Substitutions in a minibinder against a DUF2200 domain-containing protein

The target was a bacterial DUF2200 domain-containing protein, or possibly one domain of it. Its binding site was mostly helical, with hydrophobic side chains lying among polar and charged ones.

Target sequence: MATTKKVTRAAQAKTQAQASSARTAKTPAQADEKKRQRIFGYSFSSVYPLYLQKVEKKGRTREELDEVIAWLTGYRGRELAQVLEDRRDLETFFAQAPRMNPKMSLIQGVVCGVRVEELTDPLMQKIRYLDKLVDELAQGKAMEKILRA

Starting 63-residue minibinder: QNHITPKEQIMYNSLEALNPEAAEQLKKDGYSESQIGEIVMKRAEEYKPLQIVDVFDEYLASQ

Folding the sequences together gives this model.
Amino acid sequence: MATTKKVTRAAQAKTQAQASSARTAKTPAQADEKKRQRIFGYSFSSVYPLYLQKVEKKGRTREELDEVIAWLTGYRGRELAQVLEDRRDLETFFAQAPRMNPKMSLIQGVVCGVRVEELTDPLMQKIRYLDKLVDELAQGKAMEKILRA
Amino acid sequence: QNHITPKEQIMYNSLEALNPEAAEQLKKDGYSESQIGEIVMKRAEEYKPLQIVDVFDEYLASQ
């Protein structure tokens, strides 16, 4: 009895320390939402060079990457140059897209551990659509196959 | 002397914008901005771009 209570107090102290850490850590659903909000706040201008590095290492070109971006979002030419300089976040980037391509719904498959067609958050889905198309570029897929007709 | 290429600078700047805590921890651990840029370039080849942030979060957690 007394020995069990002493162990319980030490376990409660450790649990209290872990509970204090857990109060700053969210439940799984809250952690997922916090991660989405962090991703939504990334500047497009900071993400684009990472896309470019990935596709250029695989022998694809900036012009091909820019065409994928234009096909999905309508950003091209001056409008694309502007978003590469003004550091708008991904939420604003997609919200202000000149024309999201309605054929984006033809994009299917796994990226980052999830099937893009099964995503329910519309902004997260658009982000994953772009990720998927860039992945297809890096894998050597023909542009005609990437740019769904 | 630490010489940084234009591409290394761009890659470092991308990490600094996307995961500033990781960029700072790498500098505290003795990496130059050029070395960090090279690390980011290699991670961009290996991972999807948004997973790179998670990779560097794992670096932070291991410290």

All structures and effects on binding were computed, so they are plausible estimates from a predictive model and not measurements.

In the starting complex, binder helix 1 lay along the target from Y42 to E56, and helix 3 met target Q53 and K57. The following loop and helix 4 reached target V47, L50, Y51 and the loop bearing V111 and C112. Both chains have a P49 and a L50. Substitutions always refer to the binder, and each trial was built on and compared with the current lead, initially the starting design.

In trial 1, K7Q+Q51L ranked worse. In helix 1, glutamine at position 7 kept the hydrogen bond to target Q53 but lost the salt bridge to target E56. In helix 4, leucine at position 51 touched target C112 as glutamine had. The missing charge was a plausible cause, although the two effects were not separated.

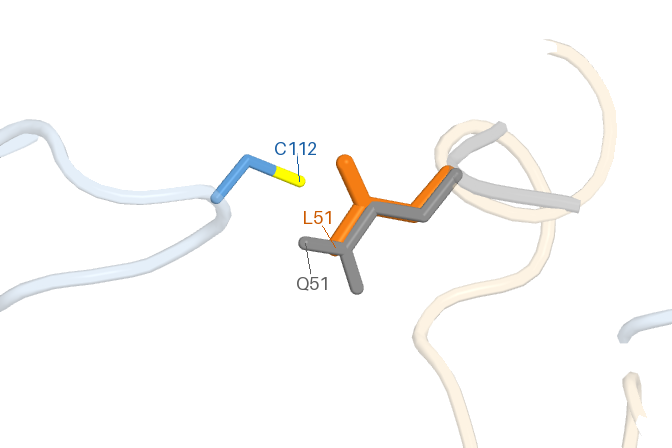
Q51L beside target C112, with the old side chain in gray, the new one in orange and the target in blue. Dashes in these pictures mark polar contacts in a single prediction; the text follows the consensus of the predictions, so the two can differ.

Trial 2 introduced P49N, which made binding less likely, by the model. The helix 4 proline had rested against target L50 and Y51, whereas asparagine met target D131. Binder K48 also lost target V111 and its salt bridge to target D135. A polar amide probably suited this hydrophobic patch less well than the proline ring.

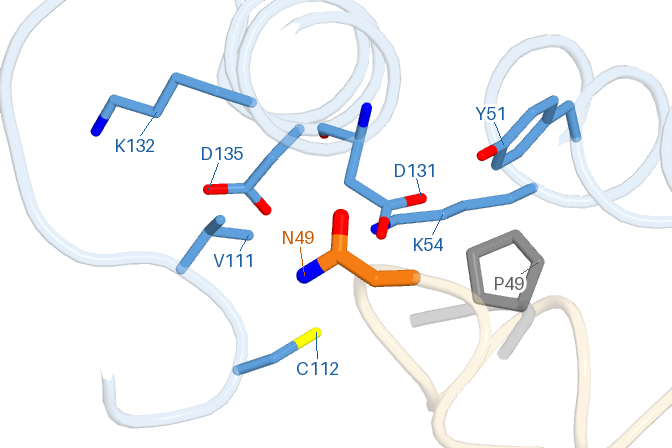
P49N with target residues including Y51, V111, D131 and D135.

S14D, in trial 3, ranked far worse. The helix 1 serine had hydrogen-bonded to the backbone of target S46 and fitted against target S46 and L50. The variant could not be placed reliably, so its contacts were unknown, but burying a carboxylate there would probably be costly.

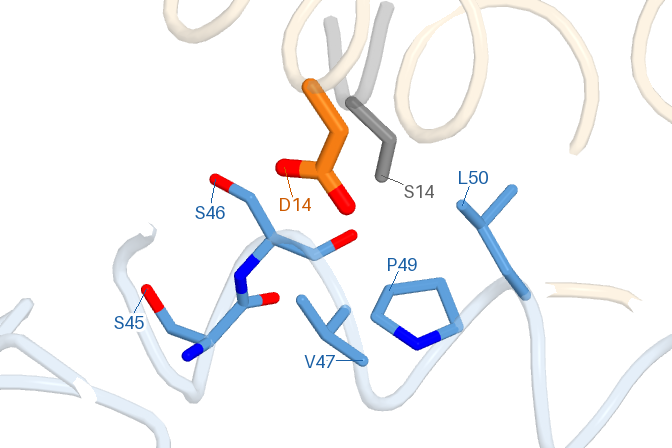
S14D laid onto the earlier design's pose, near target S46, V47, P49 and L50.

Trial 4 tested S14I, and this also ranked far worse. Again no dependable complex emerged. Isoleucine is uncharged, so the result suggested that extra bulk or loss of the hydroxyl was enough to disturb the fit against target S46.

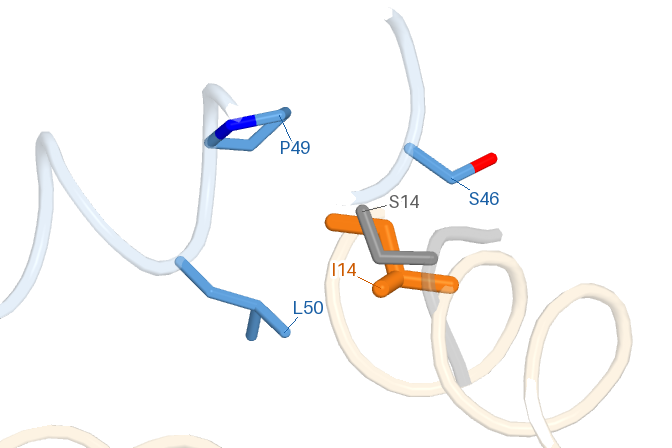
S14I with target S46, P49 and L50.

With M11I+E45D, the trial 5 design was far less likely to bind, by the model. Isoleucine in helix 1 retained target P49 and L50 but no longer reached Q53. The shorter aspartate in helix 3 stayed against target K57 but lost the hydrogen bond to Q53. Binder K7 and A44 lost interactions with that same target glutamine, and this collective loss may explain the drop.

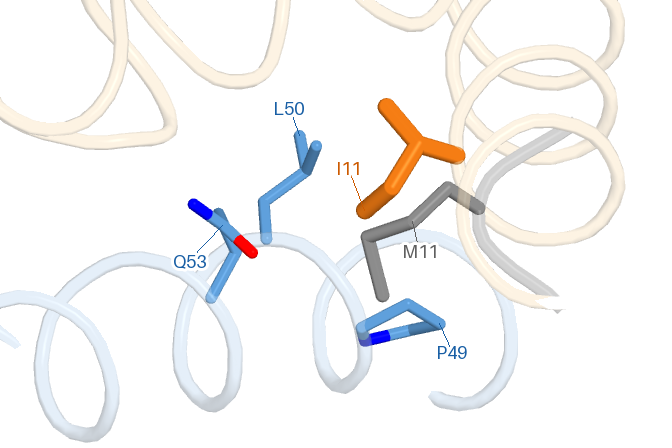
M11I with target P49, L50 and Q53.

N19W ranked far worse in trial 6. The loop asparagine had only grazed target R38, and tryptophan made fuller contact with it. Meanwhile, target L50 lost binder I52 and gained binder A44. The large ring may have disturbed the wider fit, but the contacts did not clearly explain so large a penalty.

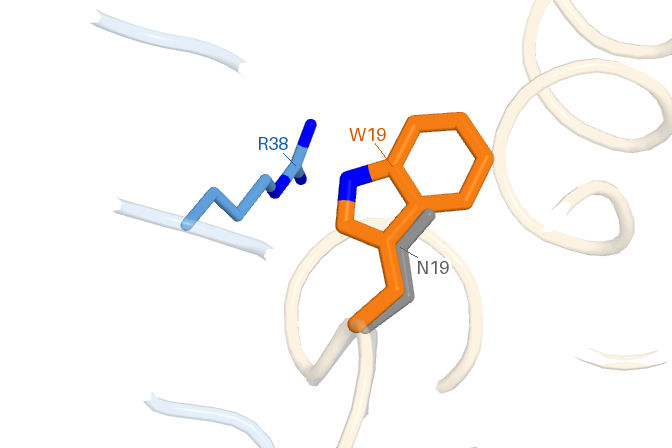
N19W beside target R38.

Trial 7 combined L18R+E45N and ranked worse. Arginine in helix 1 kept leucine's contacts with target Y42 and S46 but not V47, and binder L50 came away from target Y42. Because asparagine at position 45 preserved the interactions with target Q53 and K57, poorer hydrophobic packing around position 18 seemed the likelier cause.

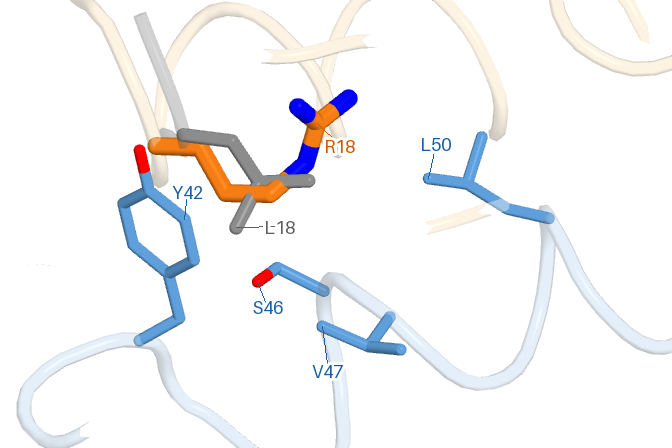
L18R with target Y42, S46, V47 and L50.

The model judged S14L+P49F, in trial 8, far less likely to bind. Both substitutions put larger side chains where compact ones had met target L50, and the binder's placement became uncertain. The earlier results at position 14 suggested that leucine could account for this, leaving the effect of phenylalanine unresolved.

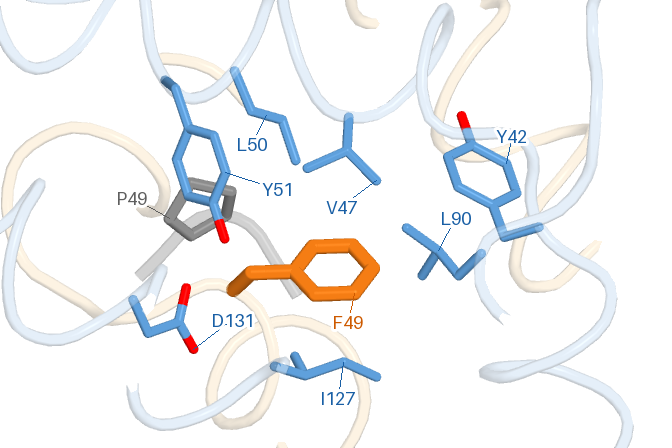
P49F with target residues including Y42, V47, L50 and Y51.

In trial 9, K7G alone ranked worse. Glycine gave up both the hydrogen bond to target Q53 and the salt bridge to target E56, and made no lasting contact of its own. This supported a role for the lysine, although glycine may also have destabilized helix 1.

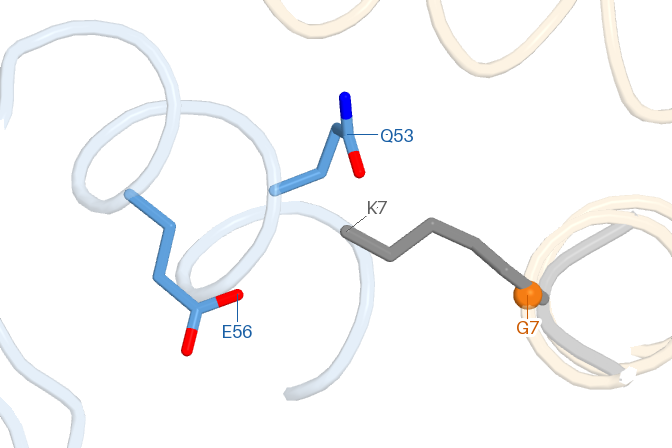
K7G with target Q53 and E56.

V40G+Y47F followed in trial 10 and ranked far worse. Glycine in helix 3 removed a marginal contact with target L50, while the loop ring at position 47 still only brushed target K54. Binder M11 lost target P49, binder L18 lost target V47, and binder K48 came near the similarly charged target K54. These indirect changes suggested that one or both original residues supported the binder's shape.

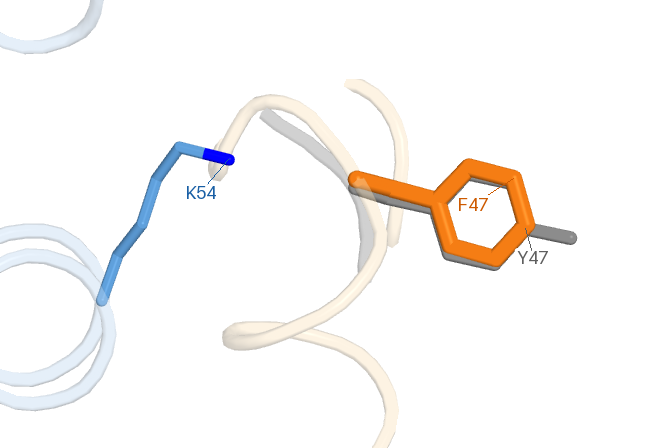
Y47F beside target K54.

Trial 11, I52N, left the design far less likely to bind, by the model. The helix 4 isoleucine had sat against target L50, which asparagine scarcely reached. Packing was also lost between binder S14 and target S46, and between binder Q51 and target C112. Hydrophobic cover of the target leucine appeared to steady several parts of the interface.

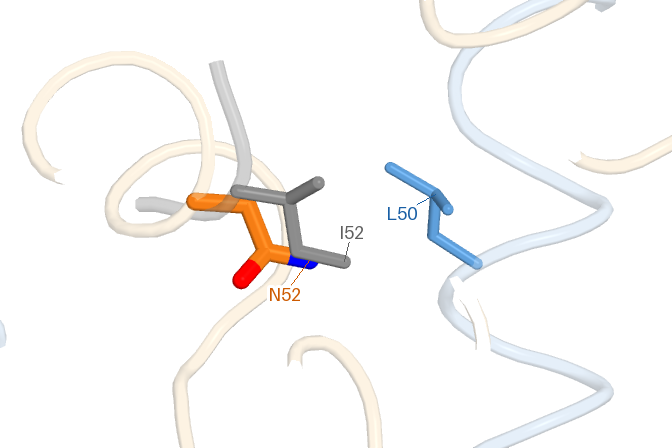
I52N beside target L50.

In trial 12, A17S+D54E ranked better. Alanine in helix 1 had made little contact with target S46 and R87, whereas serine, with its added hydroxyl, hydrogen-bonded to both. Glutamate in helix 4 lost the salt bridge that aspartate had formed with target K35. The new hydrogen bonds were the more plausible benefit, but neither substitution was tested alone. Both were carried forward in the current lead.

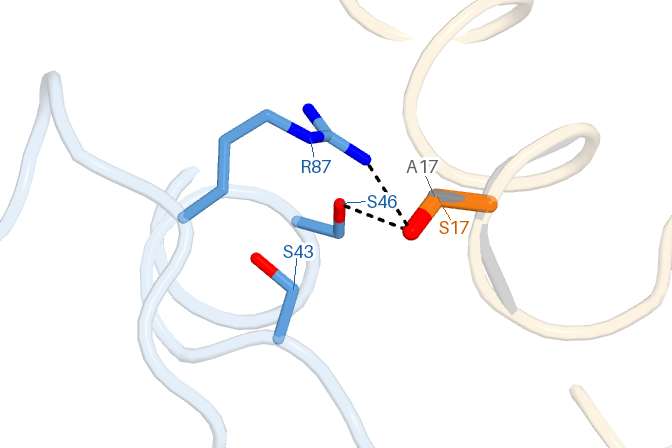
A17S with target S43, S46 and R87, the old binder laid onto the new pose.

Against that lead, K7I+E45I ranked far worse in trial 13. Isoleucine at position 7 could not reproduce the polar bonds to target Q53 and E56. At position 45, it kept target K57 but exchanged the hydrogen bond to target Q53 for a backbone one with target K54. The binder also moved on the target, perhaps because both polar side chains were removed together.

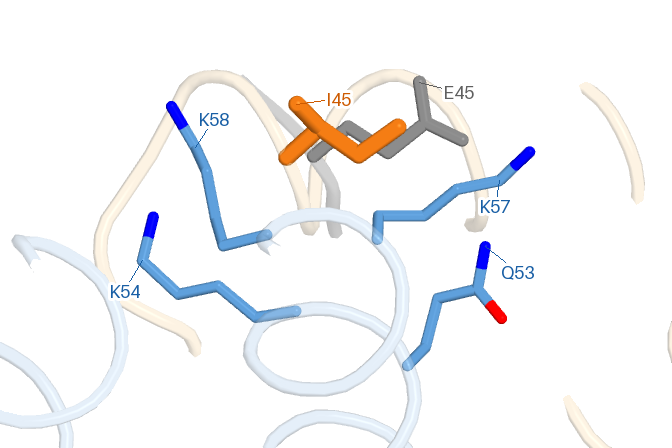
E45I with target Q53, K54, K57 and K58.

Binding was less likely, by the model, with E46K+Q51N in trial 14. The shorter amide at position 51 largely withdrew from target C112. Position 46, in helix 3, remained at the fringe of target K54, where reversing the charge may have added repulsion. Either substitution could have contributed.

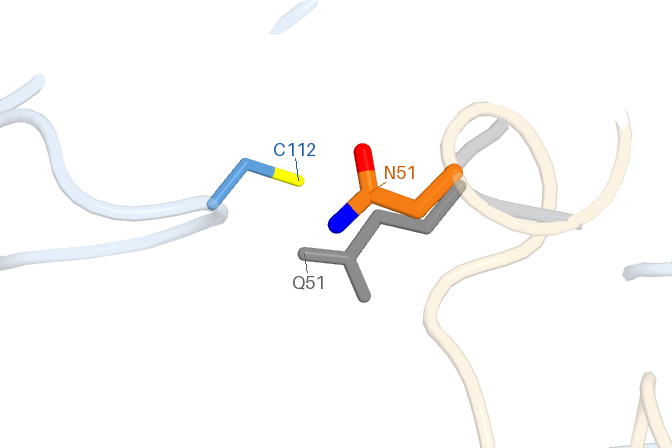
Q51N beside target C112.

Trial 15 tested K48T, which ranked better. The loop lysine had contacted target V111 and C112 and formed a salt bridge with target D135, but it also lay near the positive target K54. Threonine settled against target C112 and D131. Binder M11 and S14 gained contact with target L50, and binder P49 replaced binder L50 against target V47. Relief of repulsion and closer seating probably outweighed the lost salt bridge, and K48T joined the current lead.

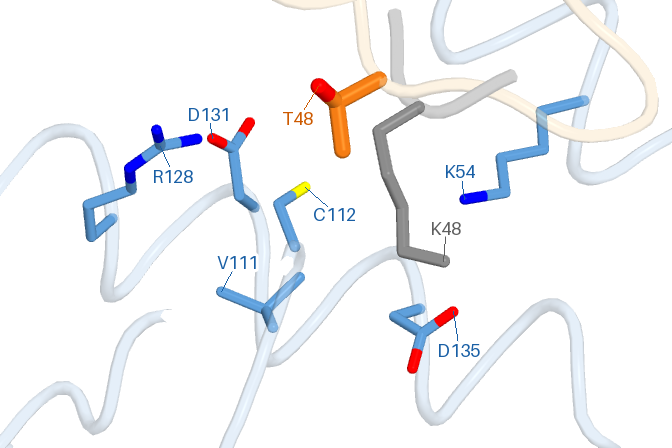
K48T with target residues including K54, C112, D131 and D135.

I10K+S14I ranked far worse in trial 16. Lysine at position 10 kept the helix 1 contact with target P49. Isoleucine at position 14 touched target S46, P49 and L50 but lacked serine's hydrogen bond to the backbone, and binder L18 lost target V47. In line with trial 4, added hydrophobic contact seemed a poor exchange for the small hydroxyl side chain.

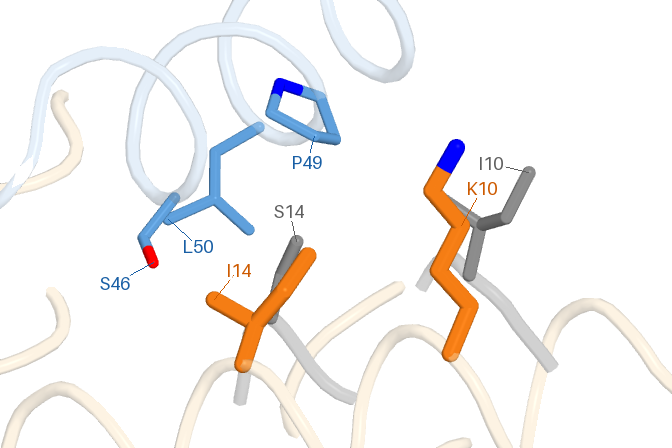
I10K+S14I with target S46, P49 and L50.

E45V, in trial 17, left the ranking about the same and was not retained. In the current lead, the glutamate lay against target K57 but no longer hydrogen-bonded to target Q53. Valine preserved that packing, and backbone hydrogen bonds appeared from binder M41 to target Q53 and from binder Y47 to target K54. Charge at position 45 thus seemed dispensable here, hinting that the partner substitutions mattered more in trials 5, 7 and 13.

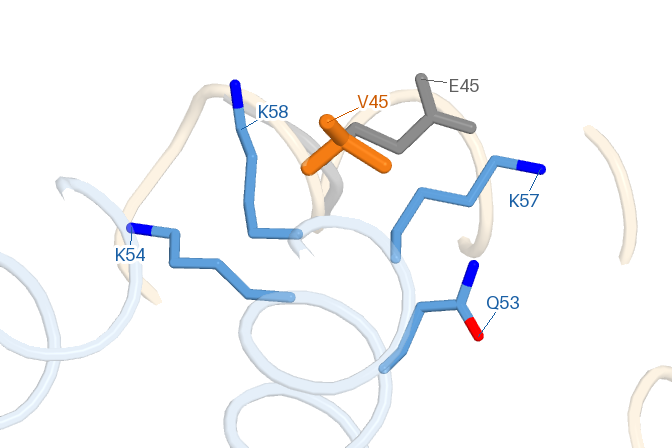
E45V with target Q53, K54, K57 and K58.

In trial 18, the L50E variant was about as likely to bind as the current lead, by the model, and was not adopted. The helix 4 leucine had contacted target I39, Y42 and I127. Glutamate kept only I39 of these but formed a salt bridge with target R128, while binder L18 lost target V47. The new charge pair may have offset the reduced packing.

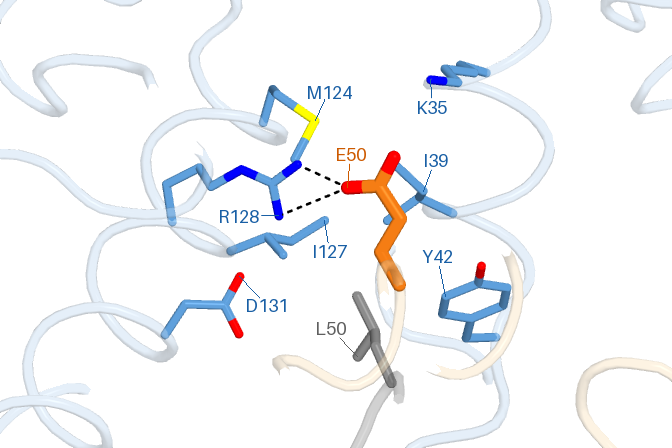
L50E with target residues including I39, Y42, I127 and R128.

The best design overall came from trial 15 and carried A17S+K48T+D54E. It ranked far better than the starting design, and its interface was predicted with confidence.

Final sequence: QNHITPKEQIMYNSLESLNPEAAEQLKKDGYSESQIGEIVMKRAEEYTPLQIVEVFDEYLASQ

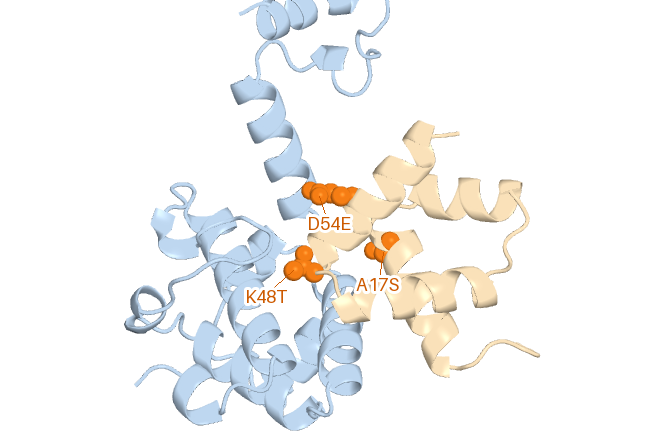
The final complex, with the target in pale blue, the binder in pale orange and the side chains changed by A17S+K48T+D54E as orange spheres.

Taken together, the predictions favored hydrophobic cover of target Y42, V47, P49, L50 and Y51, supplied by binder I10, M11, L18, P49, I52 and V53. Single substitutions supported this most directly at binder positions 49 and 52. Within that surface, the predictions favored a small serine at position 14, bonded to the backbone of target S46. Around it, they favored lysine at position 7 for target Q53 and E56, neutral threonine at position 48 against target C112 and D131, and probably serine at position 17, which retained its bond to target S46 in the final complex. Binder D57 paired with target R38 but was never varied.

Binder position 45 tolerated valine, and position 50 tolerated a glutamate that could pair with target R128. The predictions disfavored larger or charged residues at binder position 14, asparagine at 49 or 52, tryptophan at 19 and loss of the lysine at 7. They also suggested keeping positive charge away from target K54.